Q: The target is a PRD domain-containing protein from Niallia, with this sequence: MSETAIPFLSIISTFSNNKIYNREIQKDLIQLIPALEDYINVKLTSRKLVCKSFISHLTRLLERIYVNELIQGEQHCIDAGARIAFHKHHKNLQTIFHNIFPDKNLELTSYEIYLLVLYILRLKKELA

The starting design is a 77-residue minibinder: SRRRRRARRLAEELRRFLARKHGLDVARTPAAMLIDLIENDEDGRWFYQVYNRARRVVPSEEDIREFARRVRRLLRS

Computed backbone of the complex, before any changes:
């Protein structure tokens, strides 16, 4: 079990105590969080709002994955930096999620990737 | 349309509230990231569902009424 994911399980209980998929969420976050920390090159902390928001996002994204209700639609690039970051991270993020969910042939929508990219930019800015 | 305009106004009210509450720049923060900061899981899930539907179809009158009710509840907290 990843040492990095254990502190965030207590945060998850704050945001998701009544989750139908609580056990699955915990299992998948233990794999997903370290993979994303390594990819982004940051260390998530329960003391930062951006990290709490990101964990909440990942939890809700996992629920959307479990019920096959990924957010559809066009990406909403708010500036050139977001657009460049989307193209930079898009394939690598797909690979990370595909590797964690190999039994589902998971492919995130462009909008779900865009939201993750916005978090990457915010995390790098605030945790640097 | 009139309904789209009402939905946009309510969404803007929600975005401004959440951004101000958390010290974020509303112009640079998409609604989905702001919804992630809603502590009540049921409200967060509901707002995500409405935003997901609104990308595909015009929100119903029922969605708009429920949106307003949930926004008012958040404003009072």
């Amino acid at each position: 079990m990843s040492e990095t994911a254990i502190p965030f399980l207590s945060i998850i209980s704050t945001f998701s105590n009544n989750k139908i998929y609580n056990r699955e969420i915990q299992k998948d976050l233990i794999q997903l969080i370290p993979a994303l920390e390594d990819y982004i090159n940051v260390k998530l902390t329960s003391r930062k709002l951006v990290c709490k928001s990101f964990i909440s996002h990942l939890t809700r994204l996992l629920e959307r994955i479990y019920v096959n209700e990924l957010i559809q639609g066009e990406q909403h690039c708010i500036d050139a930096g977001a657009r460049i970051a989307f193209h930079k991270h898009h394939k690598n993020l797909q690979t990370i999620f595909h590797n964690i969910f190999p039994d589902k042939n998971l492919e995130l929508t462009s909008y779900e990737i865009y939201l993750l990219v916005l978090y990457i930019l915010r995390l790098k800015k605030e945790l640097a | 349309s009139r309904r789209r305009r009402r939905a946009r106004r309510l969404a803007e009210e929600l975005r401004r509230f959440l951004a101000r509450k958390h010290g974020l720049d509303v112009a640079r923060t998409p609604a989905a990231m702001l919804i992630d900061l809603i502590e009540n899981d049921e409200d967060g899930r509901w707002f995500y569902q409405v935003y997901n539907r609104a990308r595909r179809v015009v929100p119903s009158e029922e969605d708009i009424r429920e949106f307003a009710r949930r926004v008012r509840r958040l404003l009072r907290s």

How does it sit?

A: Mainly on its second and third helices. In helix 2, binder Met33 lies against target Leu118 and Tyr119, while binder Asp36 hydrogen-bonds to target His57 and Tyr119 and forms a salt bridge with Arg60. In helix 3, binder Tyr48 rests against target Arg60, Arg64 and Ile71. All structures and binding changes here are computed, not measured.

Q: Do H22W, I38Y and N52F together improve or spoil binding?

A: They are predicted to spoil it badly. Originally, binder His22 touches target Leu49, the backbone of binder Ile38 hydrogen-bonds to target Arg60, and binder Asn52 bonds to the target's Gln72 backbone. The variant cannot be placed reliably. The bulky rings may crowd the interface, but none can be blamed individually.

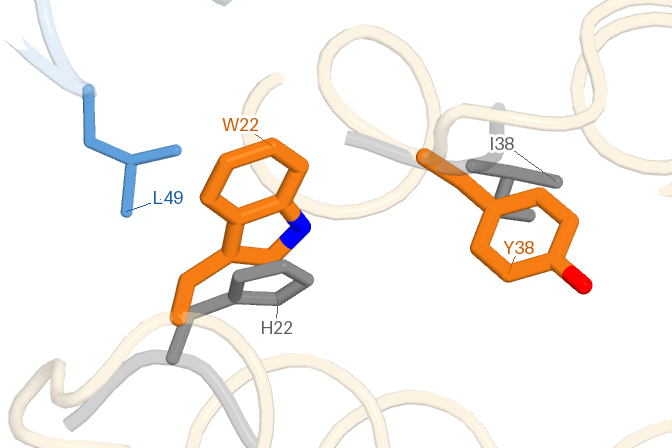
H22W and I38Y overlaid on the earlier pose near target Leu49, with old side chains gray, new ones orange and target residues blue. Throughout, dashed lines are the polar contacts of just the one model drawn; the text counts only contacts that most of the models share.

Q: Does A32E reduce affinity?

A: No, predicted affinity increases. In helix 2, binder Ala32 touches target Leu115; glutamate keeps that contact and reaches target Tyr111, adding packing and a hydrogen bond. Its length and polar tip probably suit this spot. The pose shifts, sacrificing some contacts but bringing binder Leu24 against target Arg122 and binder Arg28 into a salt bridge with target Asp79. This variant becomes the template, the best design so far, on which replacements are made.

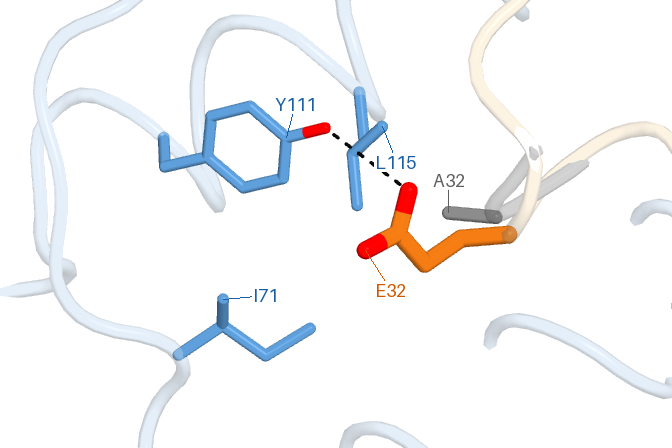
A32E with target Ile71, Tyr111 and Leu115.

Q: If the template acquires V26E, which way does binding move?

A: Downward, by prediction. Neither valine nor glutamate at this binder loop position contacts the target steadily, so the contacts do not explain the loss.

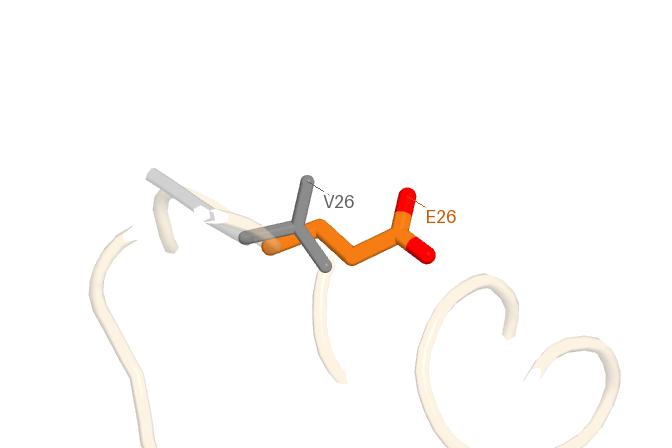
V26E, with no target residue close enough to draw.

Q: Would the binder hold on more firmly with R28S?

A: No, it is expected to hold less firmly. Binder Arg28 reaches from a loop to pair with target Asp79. Serine, short and uncharged, only grazes target Leu118, so the missing salt bridge is the likely cost.

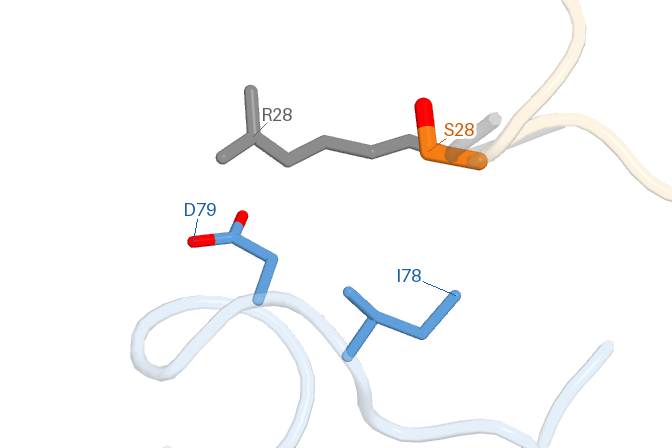
R28S with target Ile78 and Asp79.

Q: Does R15A help or harm binding?

A: It is predicted to harm it. Neither residue at this helix 1 position has a steady target partner. Binder Leu37 loses its contact with target Leu49, so the effect may be indirect.

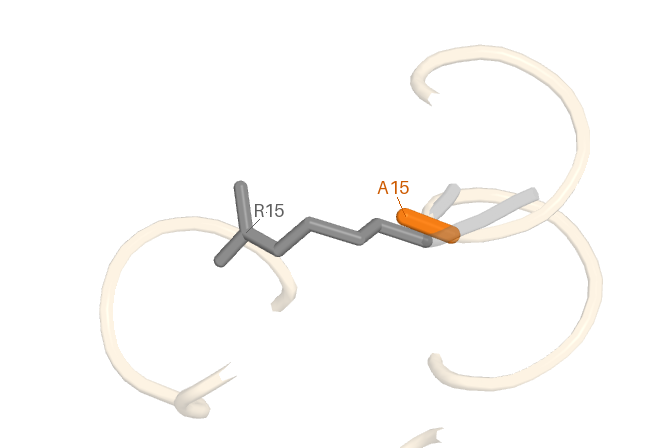
R15A, with no target residue in drawing range.

Q: Do I35A and R45Y lower affinity?

A: Yes, computed affinity falls. In helix 2, binder Ile35 brushes target Arg60, whereas alanine makes a backbone hydrogen bond to it. In helix 3, binder Arg45 bonds to the target's Thr14 backbone, whereas tyrosine merely skims target Arg60. Other contacts go too, including binder Leu24 with target Arg122. The two effects cannot be separated.

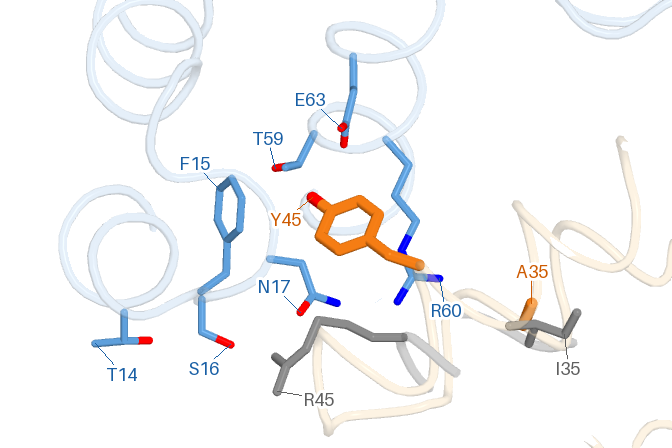
R45Y and I35A near target Thr14, Phe15, Arg60 and Glu63.

Q: Suppose the template takes R55Q. Where does binding go?

A: Sharply downward, in the prediction. Binder Arg55, in helix 3, lies against target Ile71, while glutamine finds no lasting contact. Arginine's long side chain may supply packing that the shorter one cannot.

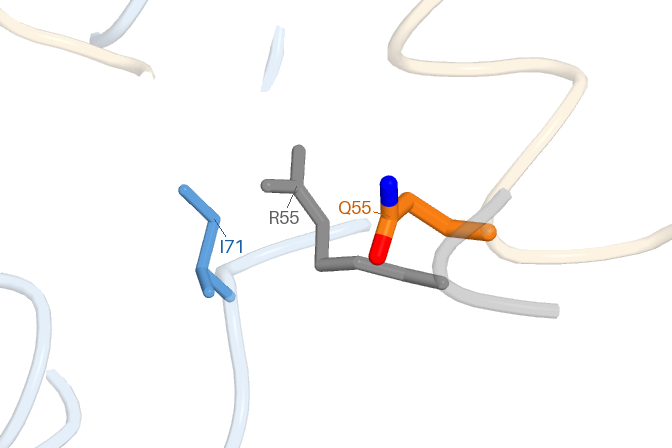
R55Q with target Ile71.

Q: Would V26E with L75R give a firmer hold?

A: No, the modelled hold is far weaker, and the pose is different. Neither binder position contacts the target steadily, before or after. Putting a charge in place of Leu75 in helix 4 might disturb the binder's own packing.

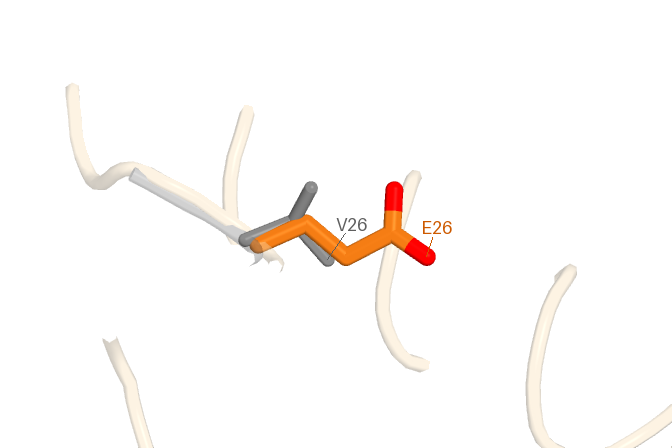
V26E, with the old binder overlaid on the new pose and no target residue near enough to draw.

Q: Does pairing E13R with R55Q improve or spoil binding?

A: It spoils predicted binding severely. Binder position 13, in helix 1, has no steady target contact either way, and position 55 again loses target Ile71. Binder Leu24 and Arg45 also lose contacts. Since R55Q alone does comparable damage, the role of E13R is unclear.

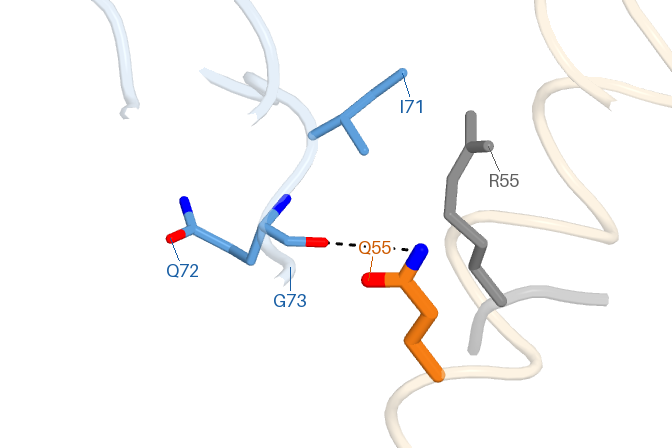
R55Q with target Ile71, Gln72 and Gly73.

Q: Do E13A, I38V and N52H reduce affinity?

A: No, predicted affinity rises, and all three enter the template. Binder Asn52, in helix 3, has no steady partner by this stage; histidine settles against target Arg64 and Glu69 and hydrogen-bonds to the latter. A polar ring plausibly suits that charged patch. Binder positions 13 and 38 make no steady contact before or after, so His52 is the visible candidate, though its contribution is not isolated.

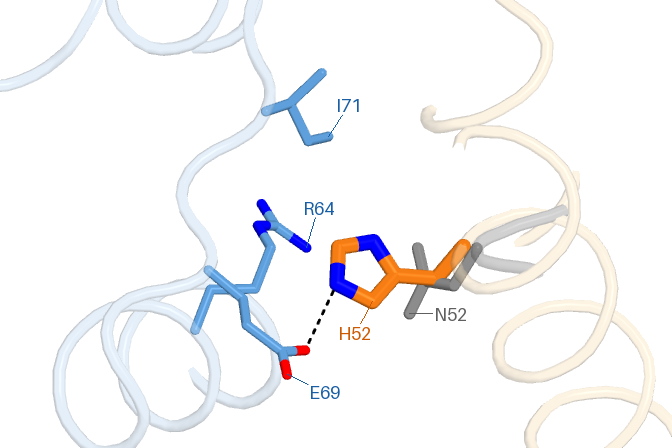
N52H with target Arg64, Glu69 and Ile71.

Q: If L37A and V71L are added, which way does binding move?

A: Upward, by prediction, and both are carried forward. Binder Leu37, in helix 2, rests on target Leu49, while alanine only brushes target Leu49 and Ser53. Binder His22 now reaches that leucine, and binder Asp36 trades its contacts with target Ser56 for a backbone hydrogen bond to Ser53. A smaller side chain may let the helix settle differently. V71L, in helix 4, has no steady target contact but could contribute from within the binder.

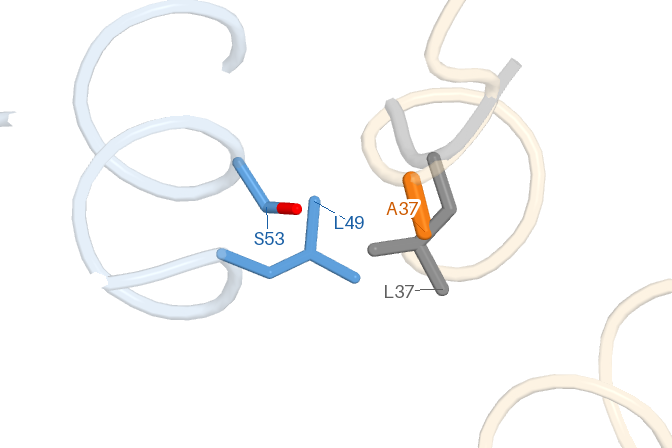
L37A with target Leu49 and Ser53.

Q: Would the binder grip more firmly with R28S, E32A and A37L?

A: No, the predicted grip is much weaker. Binder Ser28 gives up target Ile78 and Asp79 for a backbone bond to Arg122. Binder Ala32 loses target Ile71 and Tyr111, and binder Leu37 meets target Ser53. The pose shifts, and new contacts with target Arg60 apparently fail to compensate. This agrees with the single replacements at 28 and 32.

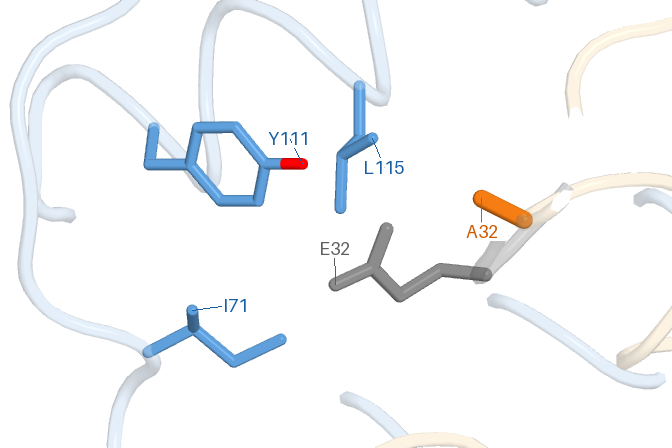
E32A with target Ile71, Tyr111 and Leu115.

Q: Is M33E good or bad for binding?

A: Very bad, according to the prediction. Binder Met33 nestles against target Leu118 and Tyr119. Glutamate instead bonds to target His57 and Arg60, in a different pose. A charge probably suits the original greasy patch poorly, and a new salt bridge need not make up for leaving it.

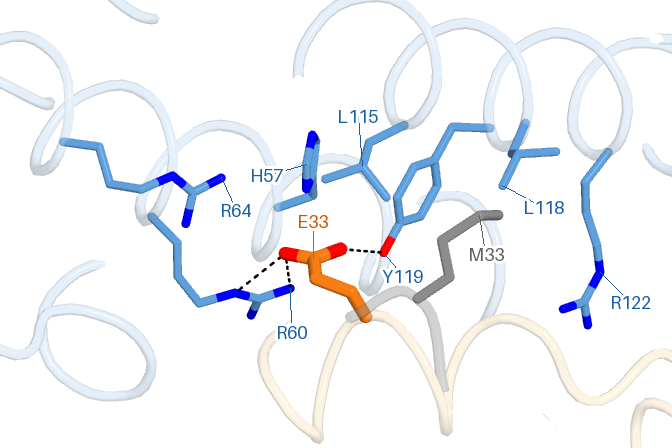
M33E with target His57, Arg60, Leu118 and Tyr119.

Q: Does R55N reduce affinity?

A: Yes, modelled affinity decreases. Asparagine, like glutamine, fails to keep the contact with target Ile71, again suggesting that reach matters. Binder Arg28 also loses its packing against target Asp79.

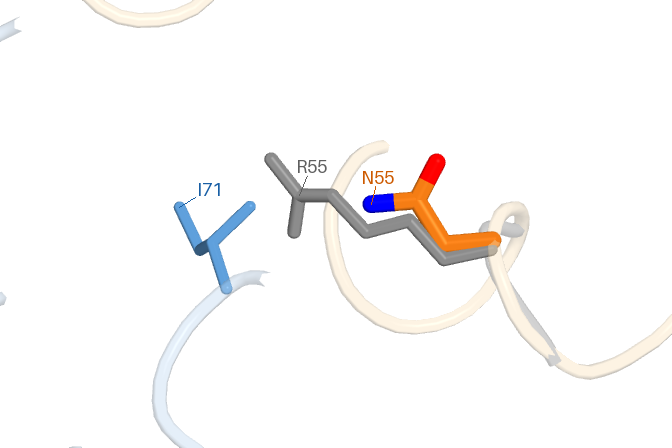
R55N with target Ile71.

Q: With M33P and H52F in the template, where would binding head?

A: Steeply down, in the prediction, and no reliable pose emerges. Proline could distort helix 2 while removing methionine's contact with target Leu118 and Tyr119. Phenylalanine cannot make histidine's hydrogen bond to target Glu69. Either or both could be responsible.

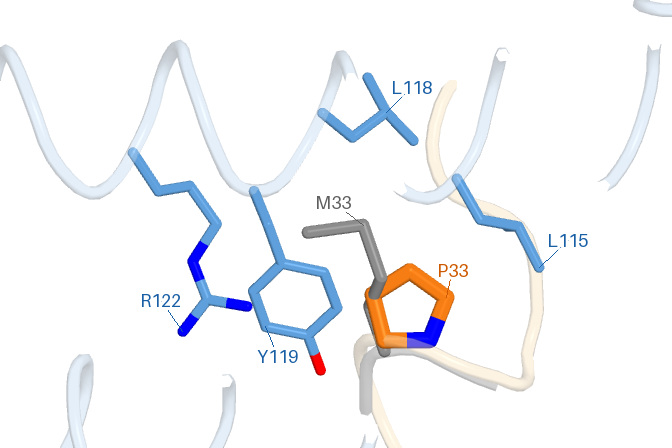
M33P with target Leu115, Leu118, Tyr119 and Arg122.

Q: Would L24F and D36Q tighten the hold?

A: No, the expected hold is far looser, and the binder's placement is uncertain. In the template, loop residue Leu24 leans on target Arg122, and binder Asp36 bonds to target Ser53, His57, Arg60 and Tyr119. Glutamine is longer and neutral, so it may break that network, though the bulkier phenylalanine could also matter.

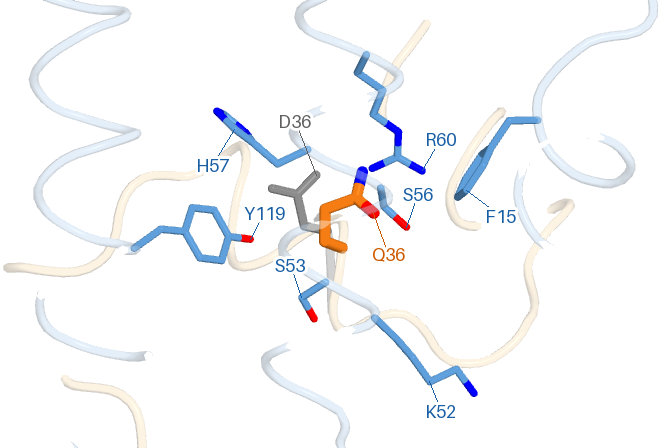
D36Q overlaid on the earlier pose, near target Ser53, His57, Arg60 and Tyr119.

Q: Does R45W improve or spoil binding?

A: Seemingly neither: predicted binding is about level, and the template keeps arginine. Binder Arg45 touches target Phe15 and hydrogen-bonds to its backbone. Tryptophan loses the bond but spreads across target Phe15, Arg60 and Glu63, perhaps an even trade.

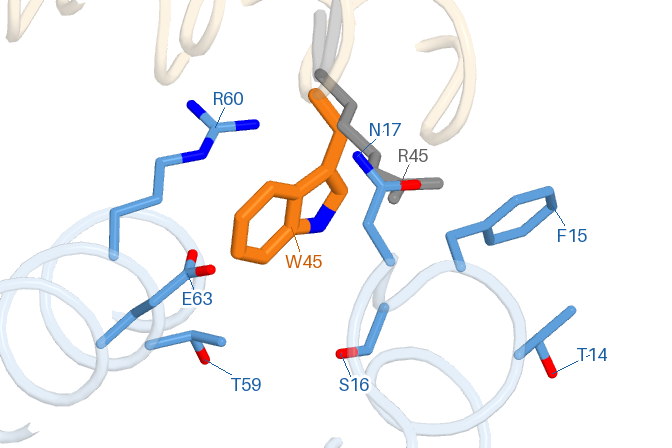
R45W near target Phe15, Arg60 and Glu63.

Q: Do R28S and A54E lower affinity?

A: Yes, computed affinity drops greatly. Binder Ser28 loses target Ile78 and Asp79 and only skims Tyr114 and Leu118. Binder position 54, in helix 3, has no steady contact either way, but neighboring Arg55 loses target Ile71, which may add to the damage.

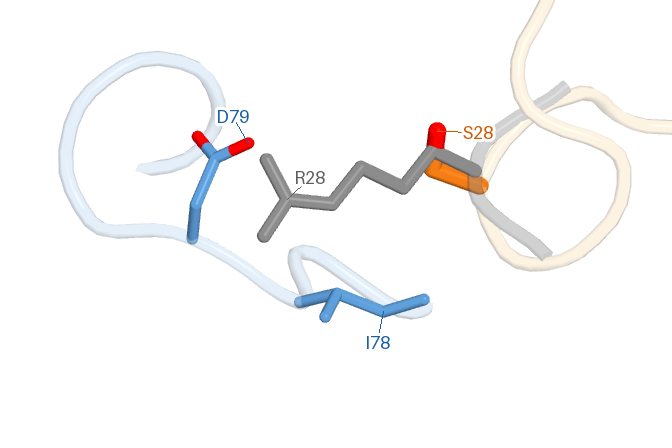
R28S with target Ile78 and Asp79.

Q: If the template acquires R28N, M33V and R55W, which way does binding move?

A: Far downward, by prediction. Binder Asn28 lacks the salt bridge to target Asp79, binder Val33 keeps target Tyr119 but not Leu118, and binder Trp55 loses target Ile71 despite its size. Binder His52 also loses its bond to target Glu69. The blame cannot be divided among the replacements.

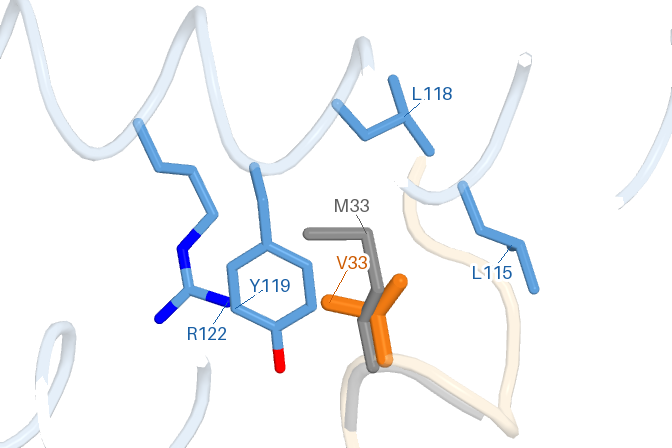
M33V with target Leu115, Leu118, Tyr119 and Arg122.

Q: Which design comes out best overall?

A: The one carrying E13A, A32E, L37A, I38V, N52H and V71L. It is predicted to bind far better than the start, with a confidently modelled interface.

Its sequence is: SRRRRRARRLAEALRRFLARKHGLDVARTPAEMLIDAVENDEDGRWFYQVYHRARRVVPSEEDIREFARRLRRLLRS

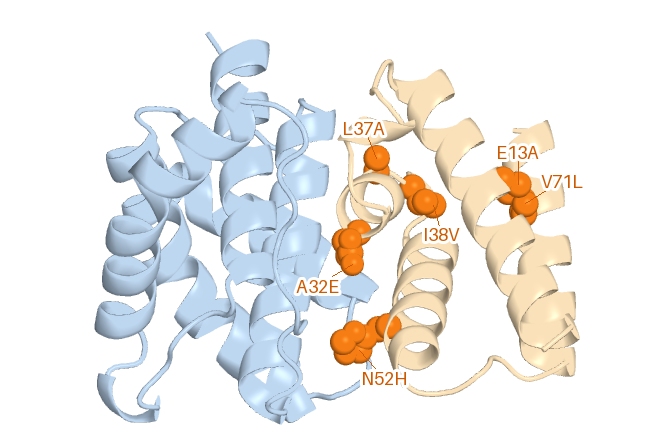
The final complex, with the target pale blue, the binder pale orange and side chains that differ from the start as orange spheres.

Q: What does this target want from a binder?

A: In the binder's helix 2, the predictions favor glutamate at 32 to reach target Tyr111, a long nonpolar methionine at 33 against target Leu118 and Tyr119, and aspartate at 36 among target His57, Arg60 and Tyr119. On the flanks they favor arginine at binder 28, pairing with target Asp79, and at binder 55, lying along target Ile71. Histidine at binder 52 and a small residue at 37 also appear helpful, although, as with 36, the evidence comes from combined replacements. Binder Leu24, Pro30 and Tyr48 add packing, and position 45 accepts arginine or tryptophan.

The predictions disfavor shortening the arginines at 28 and 55 or putting a negative charge at 33. Positions away from the interface also need care, since R15A and V26E each weaken predicted binding without any steady target contact of their own.